User: An arginine stands on the last strand of this target, a carbohydrate porin from Nitrobacteraceae, facing an 86-residue minibinder.

Target: MPTRMVSHFASTIRRGSSGTLGPDKGIGFFARTSISPSDRNLISFYLDGGIQVSGFSAERPDDRFGIAMTYARISDGARGLDRDVQLFTGIQSPIRDFEAVLEMTYLAMVAPGVAVQPVFQYVMHPAGGAVDPNDATQTKRIKDAAVFGVRTTINF

Starting binder: SEEKLEKLLDIVERLQRRSIPNYMQPPPPPNGIQIDILLPVFVGLGLIVLEIKIKIGKKVIKIIIIYYKDDDDEEIYIVIYIYKDN

Predicted structure:
Amino acid sequence: MPTRMVSHFASTIRRGSSGTLGPDKGIGFFARTSISPSDRNLISFYLDGGIQVSGFSAERPDDRFGIAMTYARISDGARGLDRDVQLFTGIQSPIRDFEAVLEMTYLAMVAPGVAVQPVFQYVMHPAGGAVDPNDATQTKRIKDAAVFGVRTTINF
Amino acid sequence: SEEKLEKLLDIVERLQRRSIPNYMQPPPPPNGIQIDILLPVFVGLGLIVLEIKIKIGKKVIKIIIIYYKDDDDEEIYIVIYIYKDN
Repeated sequence: MPTRMVSHFASTIRRGSSGTLGPDKGIGFFARTSISPSDRNLISFYLDGGIQVSGFSAERPDDRFGIAMTYARISDGARGLDRDVQLFTGIQSPIRDFEAVLEMTYLAMVAPGVAVQPVFQYVMHPAGGAVDPNDATQTKRIKDAAVFGVRTTINF
Repeated sequence: SEEKLEKLLDIVERLQRRSIPNYMQPPPPPNGIQIDILLPVFVGLGLIVLEIKIKIGKKVIKIIIIYYKDDDDEEIYIVIYIYKDN
């Protein structure tokens, strides 16, 4: 049975002095980490964390801005498999190591029950630094990636 | 080709599954509608992906449009998934 250890931390620092900002207004923090057995899991170590800011405008009291980062380490077992691929093929293909992501988001409450949230991510070492399938030599990693997105949520 | 599409989908799924931390977004409402539009751009792969995900309760419609270009060809693939999220 695999053993996984998980730690989760979330905290909010409130600003606004008068209490008019509500329980989640101000600057919030979070962090999460986990450890998974290398012989059974692709990701052996995971860490993320970020900050959220809200209550910066009286006209938009529920809007939030956030920045977060993640780091995921490819397990020694998965790296061993990547080395085995090199041995069997004779090609010096990449050995995956980690993936890291920077995320920036803005949550806009555009109407009661309606939220629109643009998201930007920058991904370093996509798929843990896996081989670029377009590389004829099969020796180069996938280049960093950018992700643009919008989430729309309608609560009814 | 179906084999090429399957490889491209596998790559996209792996990249998106592990690359998106979602801790700053509110949880989806149980009775609401959530629409996600993502445009991953993979520099150096000749790969641009448009993903549209619509979630209503536990039902999901996911549309993936993959634009892939290599030296000789441009290819566009459209894949639609409809499923129940548990």

How do they meet?

Advisor: The binder's first strand pairs with the target's last, where its Asp36 forms a salt bridge with that arginine, Arg151. Two binder helices lie against the neighboring sheet and loops. All structures and binding effects here are computed, and none has been tested experimentally. Each mutant is compared with the parent, the best design so far.

User: What does L39V do? The binder's Leu39 makes a backbone hydrogen bond with the target's Phe148.

Advisor: Predicted binding is essentially unchanged, so the parent stays. Valine keeps the bond, which probably depends little on the side chain.

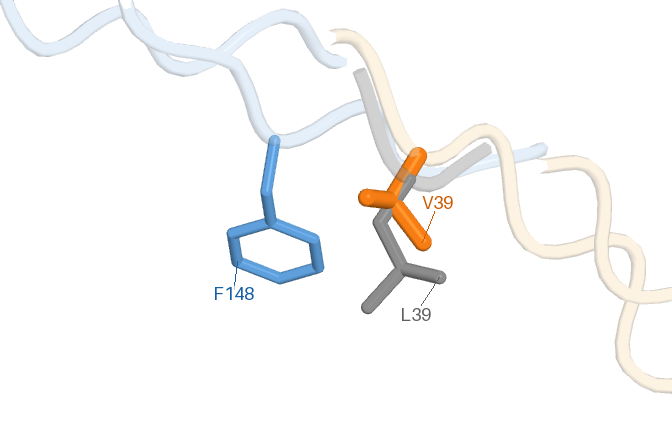
L39V beside the target's Phe148, with the old side chain gray, the new one orange and target residues blue. Here and below, any dashes link polar atoms that lie close in one sampled model; some don't hold up in repeat predictions, and the text doesn't count them.

User: What about K7F, M24F and G32S together? In the binder, Lys7 has no steady contact, Met24 lies against target residues including Phe30, Gln52 and Gly66, and Gly32 grazes the target's last strand.

Advisor: Predicted affinity increases, and this becomes the parent. Phe7, on the first helix, meets the target's Ala130, Pro133 and Ile142; Phe24 touches its Phe30, Ile51 and Gln52; Ser32 rests on its Asn155. The binder's Asn31 also pairs with the target's Phe156, though its Tyr23 loses hydrogen bonds. Covering nonpolar loop residues may help, but no single mutation can be credited.

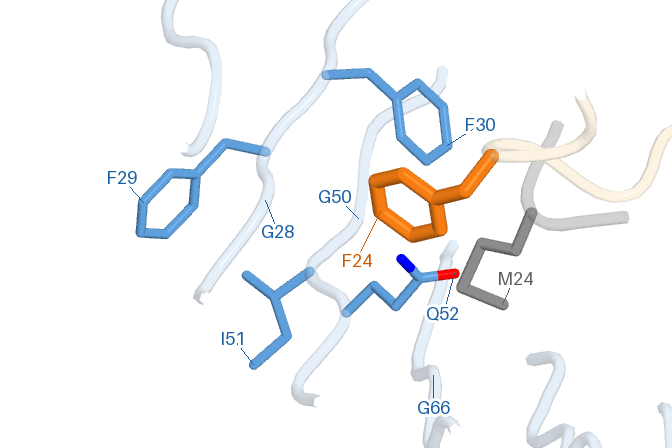
M24F near the target's Phe30, Ile51, Gln52 and Gly66.

User: And V43I? Val43, in the loop after the binder's first strand, has no steady target contact.

Advisor: The mutation is computed to be unfavorable. Isoleucine finds no partner either, while the binder's Lys4 and Phe7 lose contact with the target's Pro133 and Ala130, respectively. Any link to those losses is unclear.

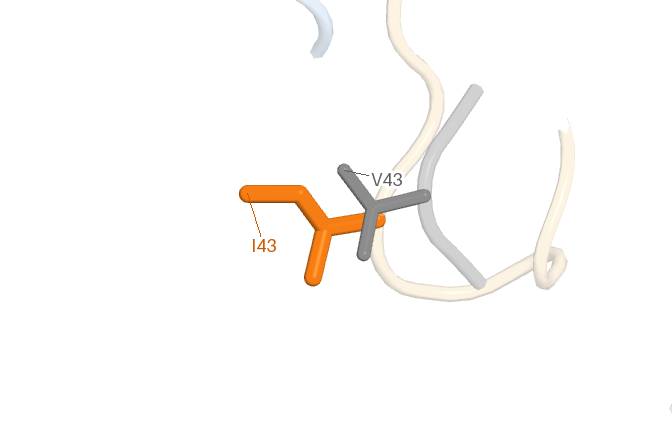
V43I, with no target residue close enough to draw.

User: Suppose E13V, I35A and Y83F are combined. Of these binder residues, only Ile35 holds the target, through a backbone bond to Thr152.

Advisor: Predicted affinity stays about level, and the parent is kept. Ala35 preserves the bond, while Val13 and Phe83 make no steady contact. The strand pairing apparently tolerates a smaller side chain here.

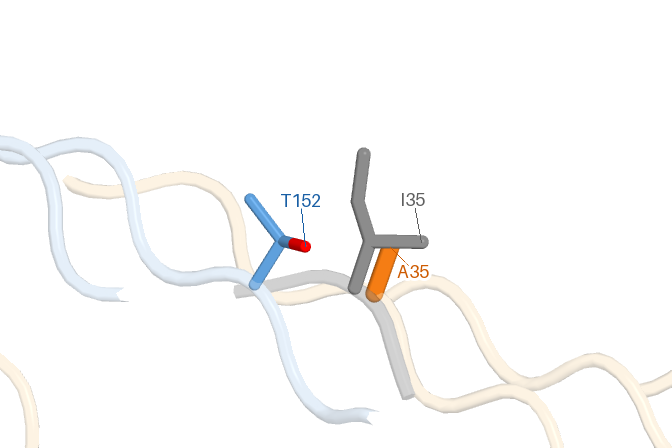
I35A beside the target's Thr152.

User: How do R18M and I20P fare? The binder's Arg18 forms a salt bridge with the target's Glu99, and its Ile20 brushes Glu103, Gln121 and Arg151.

Advisor: Predicted binding is reduced, and the mutant cannot be placed reliably on the target. Methionine cannot form the salt bridge, and proline removes a backbone NH in the second helix. Either could contribute.

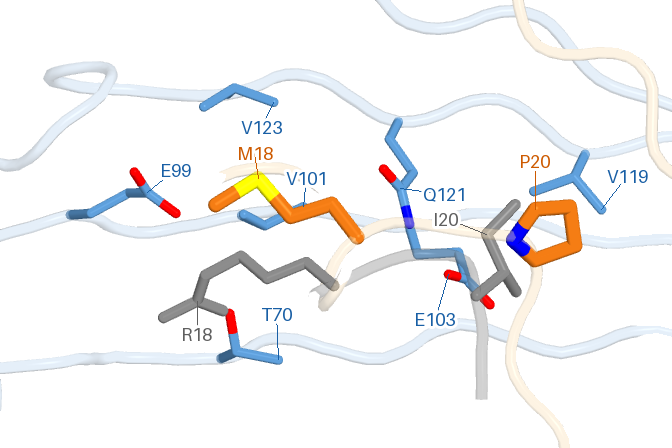
R18M and I20P laid onto the parent's pose, near the target's Glu99, Glu103 and Gln121.

User: What about R18K with Q34F and L45M? Besides Arg18's bridge, the binder's Gln34 touches the target's Arg151 and hydrogen-bonds to Thr153. Its Leu45 meets Pro133 and Ile142, with a backbone bond to Asn134.

Advisor: Predicted affinity decreases sharply, and the binding position is uncertain. Lysine keeps the charge but has different geometry, and phenylalanine cannot make glutamine's hydrogen bond. The cause cannot be narrowed to one mutation.

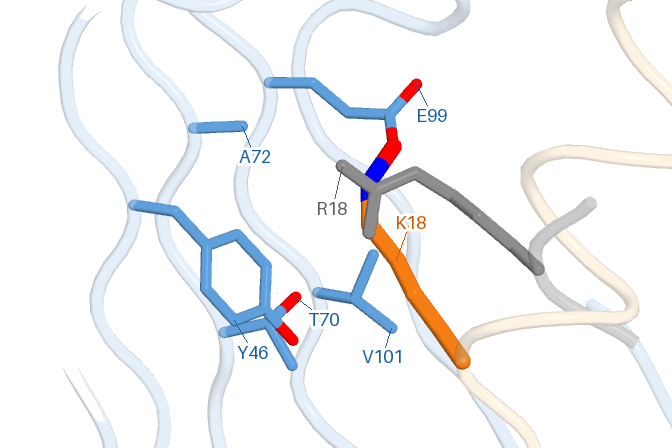
R18K near the target's Tyr46, Glu99 and Val101.

User: What happens with P21W and P29S? Pro21, in the binder's second helix, only skims the target's Glu103, and loop residue Pro29 rests on its Asn155.

Advisor: This pair is computed to be favorable and is carried forward. Trp21 spreads across the target's Gln117, Val119, Val150 and Arg151, while Ser29 makes little contact. The target's Glu103 now hydrogen-bonds with the binder's Ser19 and the backbone of Ile20 and Trp21. Replacing proline frees a backbone NH and the indole covers more sheet, plausible benefits, though the mutations are not separated.

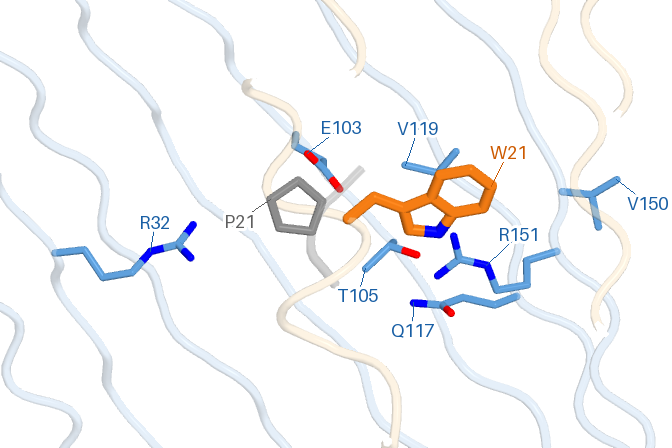
P21W among the target's Glu103, Gln117, Val119 and Arg151.

User: Take L15R, I20L and V41N. The binder's Leu15 touches the target's Val123; Ile20 meets Phe30, Ala68 and Glu103; Val41 pairs with Ala146.

Advisor: Together they reduce predicted binding. Those contacts survive, and Arg15 adds a salt bridge to the target's Glu99, but the binder's Ser19 loses its bond to Glu103. That loss may matter, as may asparagine's weak preference for strands.

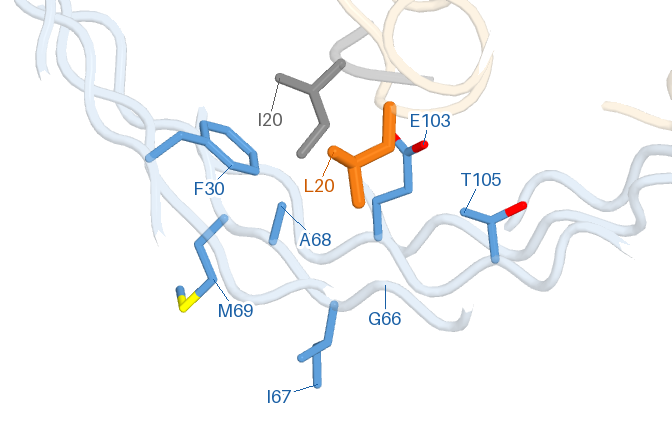
I20L near the target's Phe30, Ala68 and Glu103.

User: What does V43W do, with the binder's Val43 still lacking a steady partner?

Advisor: It leaves predicted binding about the same, so the parent stays. Tryptophan reaches the target's Asp144, Ala145 and Ala146, but the binder's Asn22, Pro40 and Tyr68 lose contacts. Gains and losses may cancel.

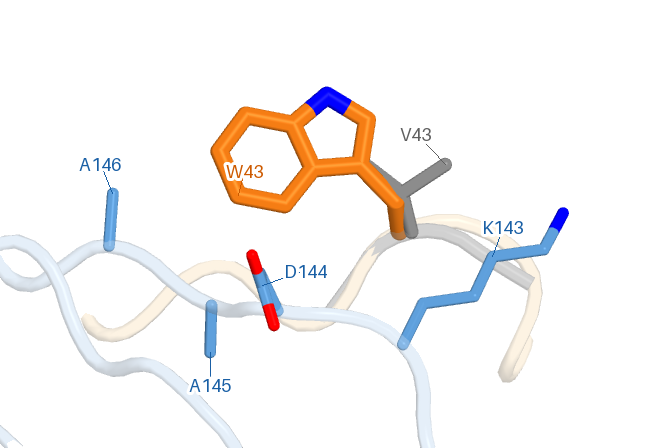
V43W beside the target's Asp144, Ala145 and Ala146.

User: And D36W, at the binder's salt bridge to the target's Arg151?

Advisor: Predicted affinity decreases. Tryptophan still lies against the arginine, but the bridge is gone, and the binder's Gln34 loses touch with Arg151 too. An opposite charge seems to serve better here than aromatic bulk.

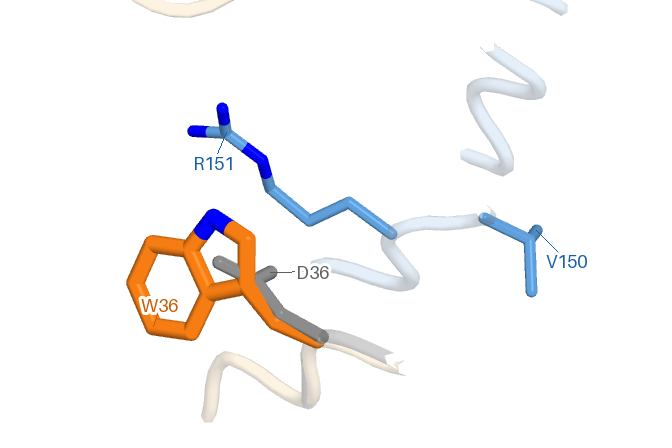
D36W beside the target's Val150 and Arg151.

User: How about Y68D? Tyr68, on the binder's third strand, hydrogen-bonds to the target's Asn134.

Advisor: Predicted binding is improved, giving a new parent. Asp68 itself has no steady target contact. Instead, the binder's Ile11 gains the target's Pro126, and its Leu15 backbone and Gln16 bond to Gln121, while some contacts with Arg151 and Val147 lapse. Removing the ring may let the first helix settle differently, an indirect effect.

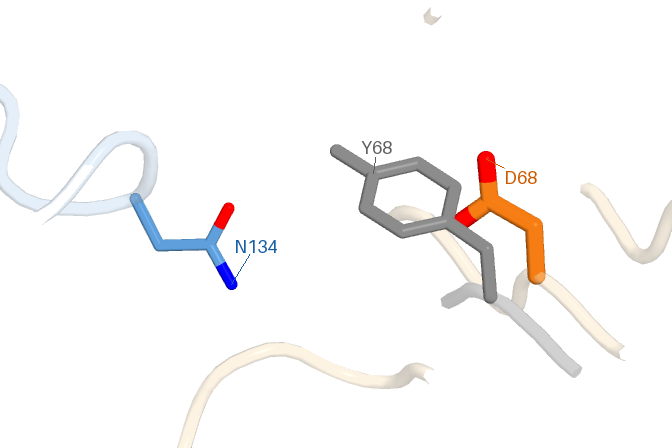
Y68D near the target's Asn134.

User: What about P27L, at a binder loop position with no steady target contact?

Advisor: There is no appreciable change in predicted affinity, and proline stays. Leucine also finds no partner, which probably explains it, although the binder's Trp21 loses contact with the target's Gln117.

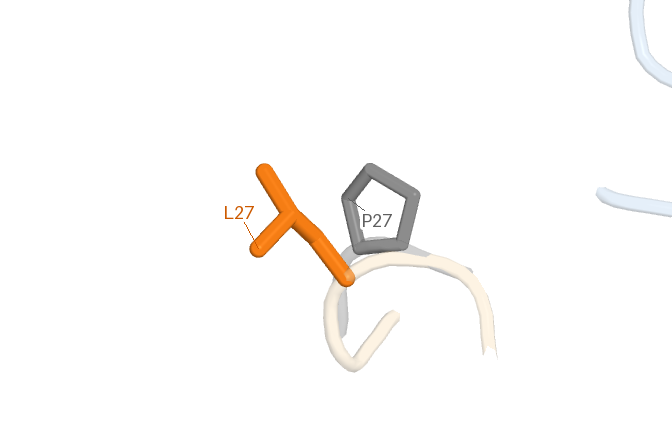
P27L, with no target residue near enough to show.

User: What does V43I do in this parent, where the binder's Val43 touches the target's Lys143?

Advisor: Here it is computed to be favorable, and the mutant becomes the parent. Ile43 lies against the target's Asp144 and forms a backbone bond with it, extending the strand pairing. The same mutation lowers predicted binding in the earlier parent, so its value likely depends on the intervening changes bringing this loop within reach.

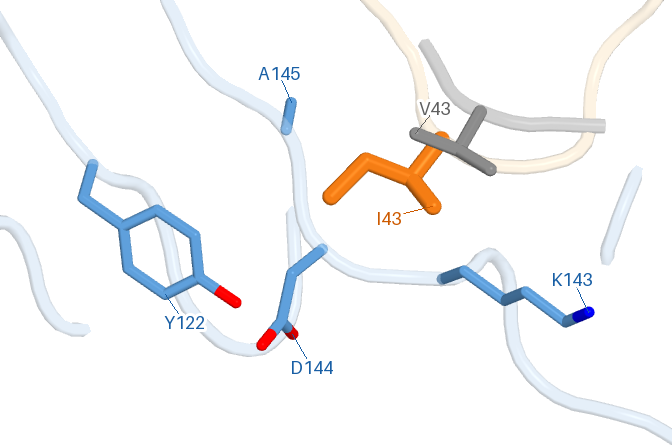
V43I near the target's Lys143, Asp144 and Ala145.

User: Consider R18D with Q34E. The binder's Arg18 now rests on the target's Tyr46, and its Gln34 still engages Arg151 and Thr153.

Advisor: Predicted binding is reduced. Glu34 gains a salt bridge with the target's Arg151 but gives up the Thr153 bond, and Asp18 only grazes Arg32 and Tyr46. A short acid may suit the neighborhood of the target's Glu99 poorly, though either mutation could be responsible.

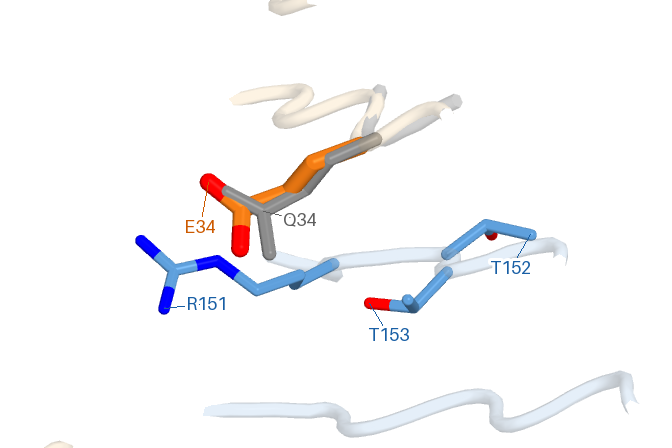
Q34E beside the target's Arg151, Thr152 and Thr153.

User: And W21Y? The binder's Trp21 covers the target's Val119, Gly149, Val150 and Arg151.

Advisor: This substitution is computed to be unfavorable. Tyrosine keeps Val119 and Arg151, touches Thr105 and Gln117, and makes a backbone bond to Glu103, but leaves Gly149 and Val150. The broader indole probably covers the flat patch at the target's glycine better.

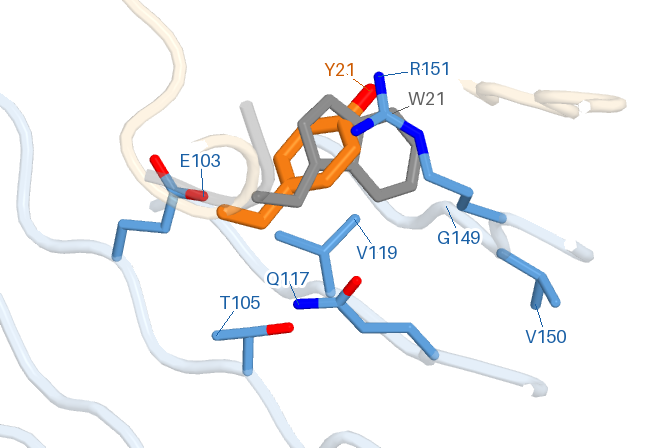
W21Y near the target's Val119, Gly149, Val150 and Arg151.

User: What does I20M do? The binder's Ile20 sits on the target's Phe30, Gly66, Ile67, Ala68 and Thr105, with a backbone bond to Glu103.

Advisor: Predicted binding is effectively unchanged, so isoleucine remains. Methionine keeps all of that and also reaches the target's Met104. This patch seems to accept either nonpolar shape.

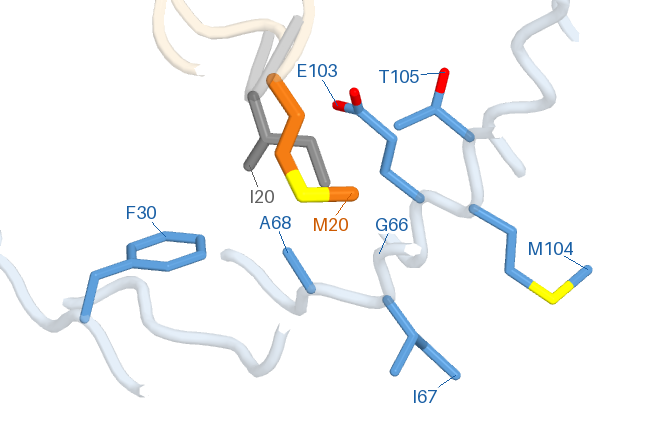
I20M among the target's Phe30, Ala68, Glu103 and Met104.

User: How do R18L, Q34D and V41Y fare? In the binder, Arg18 touches the target's Tyr46, Gln34 meets Arg151 and Thr153, and Val41 pairs with Ala146 while touching Phe148.

Advisor: Predicted affinity decreases steeply. Leu18 merely brushes the target's Thr70, Asp34 keeps Thr153 but loses Arg151, and Tyr41 keeps its backbone bond but loses Phe148. The first helix also sheds contacts with the target's Gln121, Pro126 and Ala127. The cost may be spread over several sites.

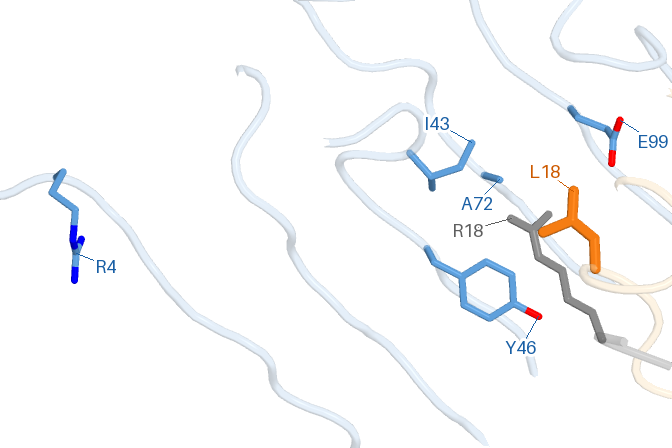
R18L near the target's Tyr46, Ala72 and Glu99.

User: Which design is best overall?

Advisor: The one carrying K7F, P21W, M24F, P29S, G32S, V43I and Y68D. Its predicted binding is greatly improved over the start, and its modeled interface is confident.

Final binder: SEEKLEFLLDIVERLQRRSIWNYFQPPPSPNSIQIDILLPVFIGLGLIVLEIKIKIGKKVIKIIIIYDKDDDDEEIYIVIYIYKDN

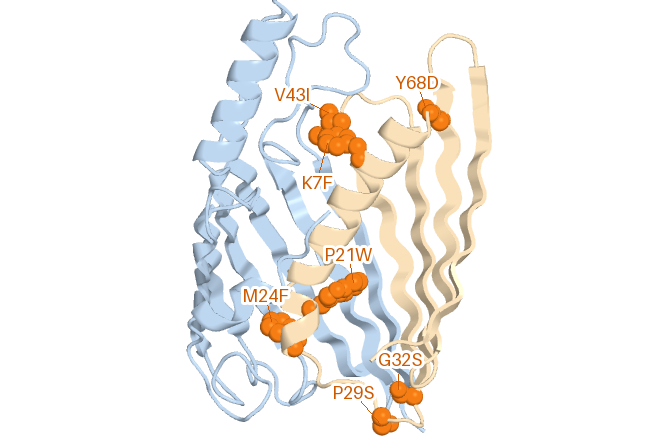
The final complex, with the target pale blue, the binder pale orange and side chains that differ from the start as orange spheres.

User: So what does this target want from a binder?

Advisor: The predictions favor a strand paired along the target's edge from Asp144 to Phe156. Binder positions 35 and 39 bond through the backbone and tolerate smaller side chains, whereas Asp36 supplies a negative charge for the target's Arg151. Isoleucine at 43 is favored only where it can extend the pairing.

On the sheet, they favor tryptophan at binder position 21 over the target's Gly149, isoleucine or methionine at 20 near its Phe30, and hydrogen-bond donors for its Glu103. The best design also sets Phe24 by the target's Gln52 and Phe7 by its Pro133, though neither is assessed alone. At binder position 68, aspartate is preferred to tyrosine, apparently indirectly.

The predictions argue against trading the binder's Asp36 for tryptophan or shrinking Trp21 to tyrosine. Every mutant replacing its Arg18 or Gln34 has reduced predicted binding, always alongside other mutations, so keeping both is the cautious choice. An added contact or salt bridge is no assurance of a predicted gain when existing contacts are lost with it.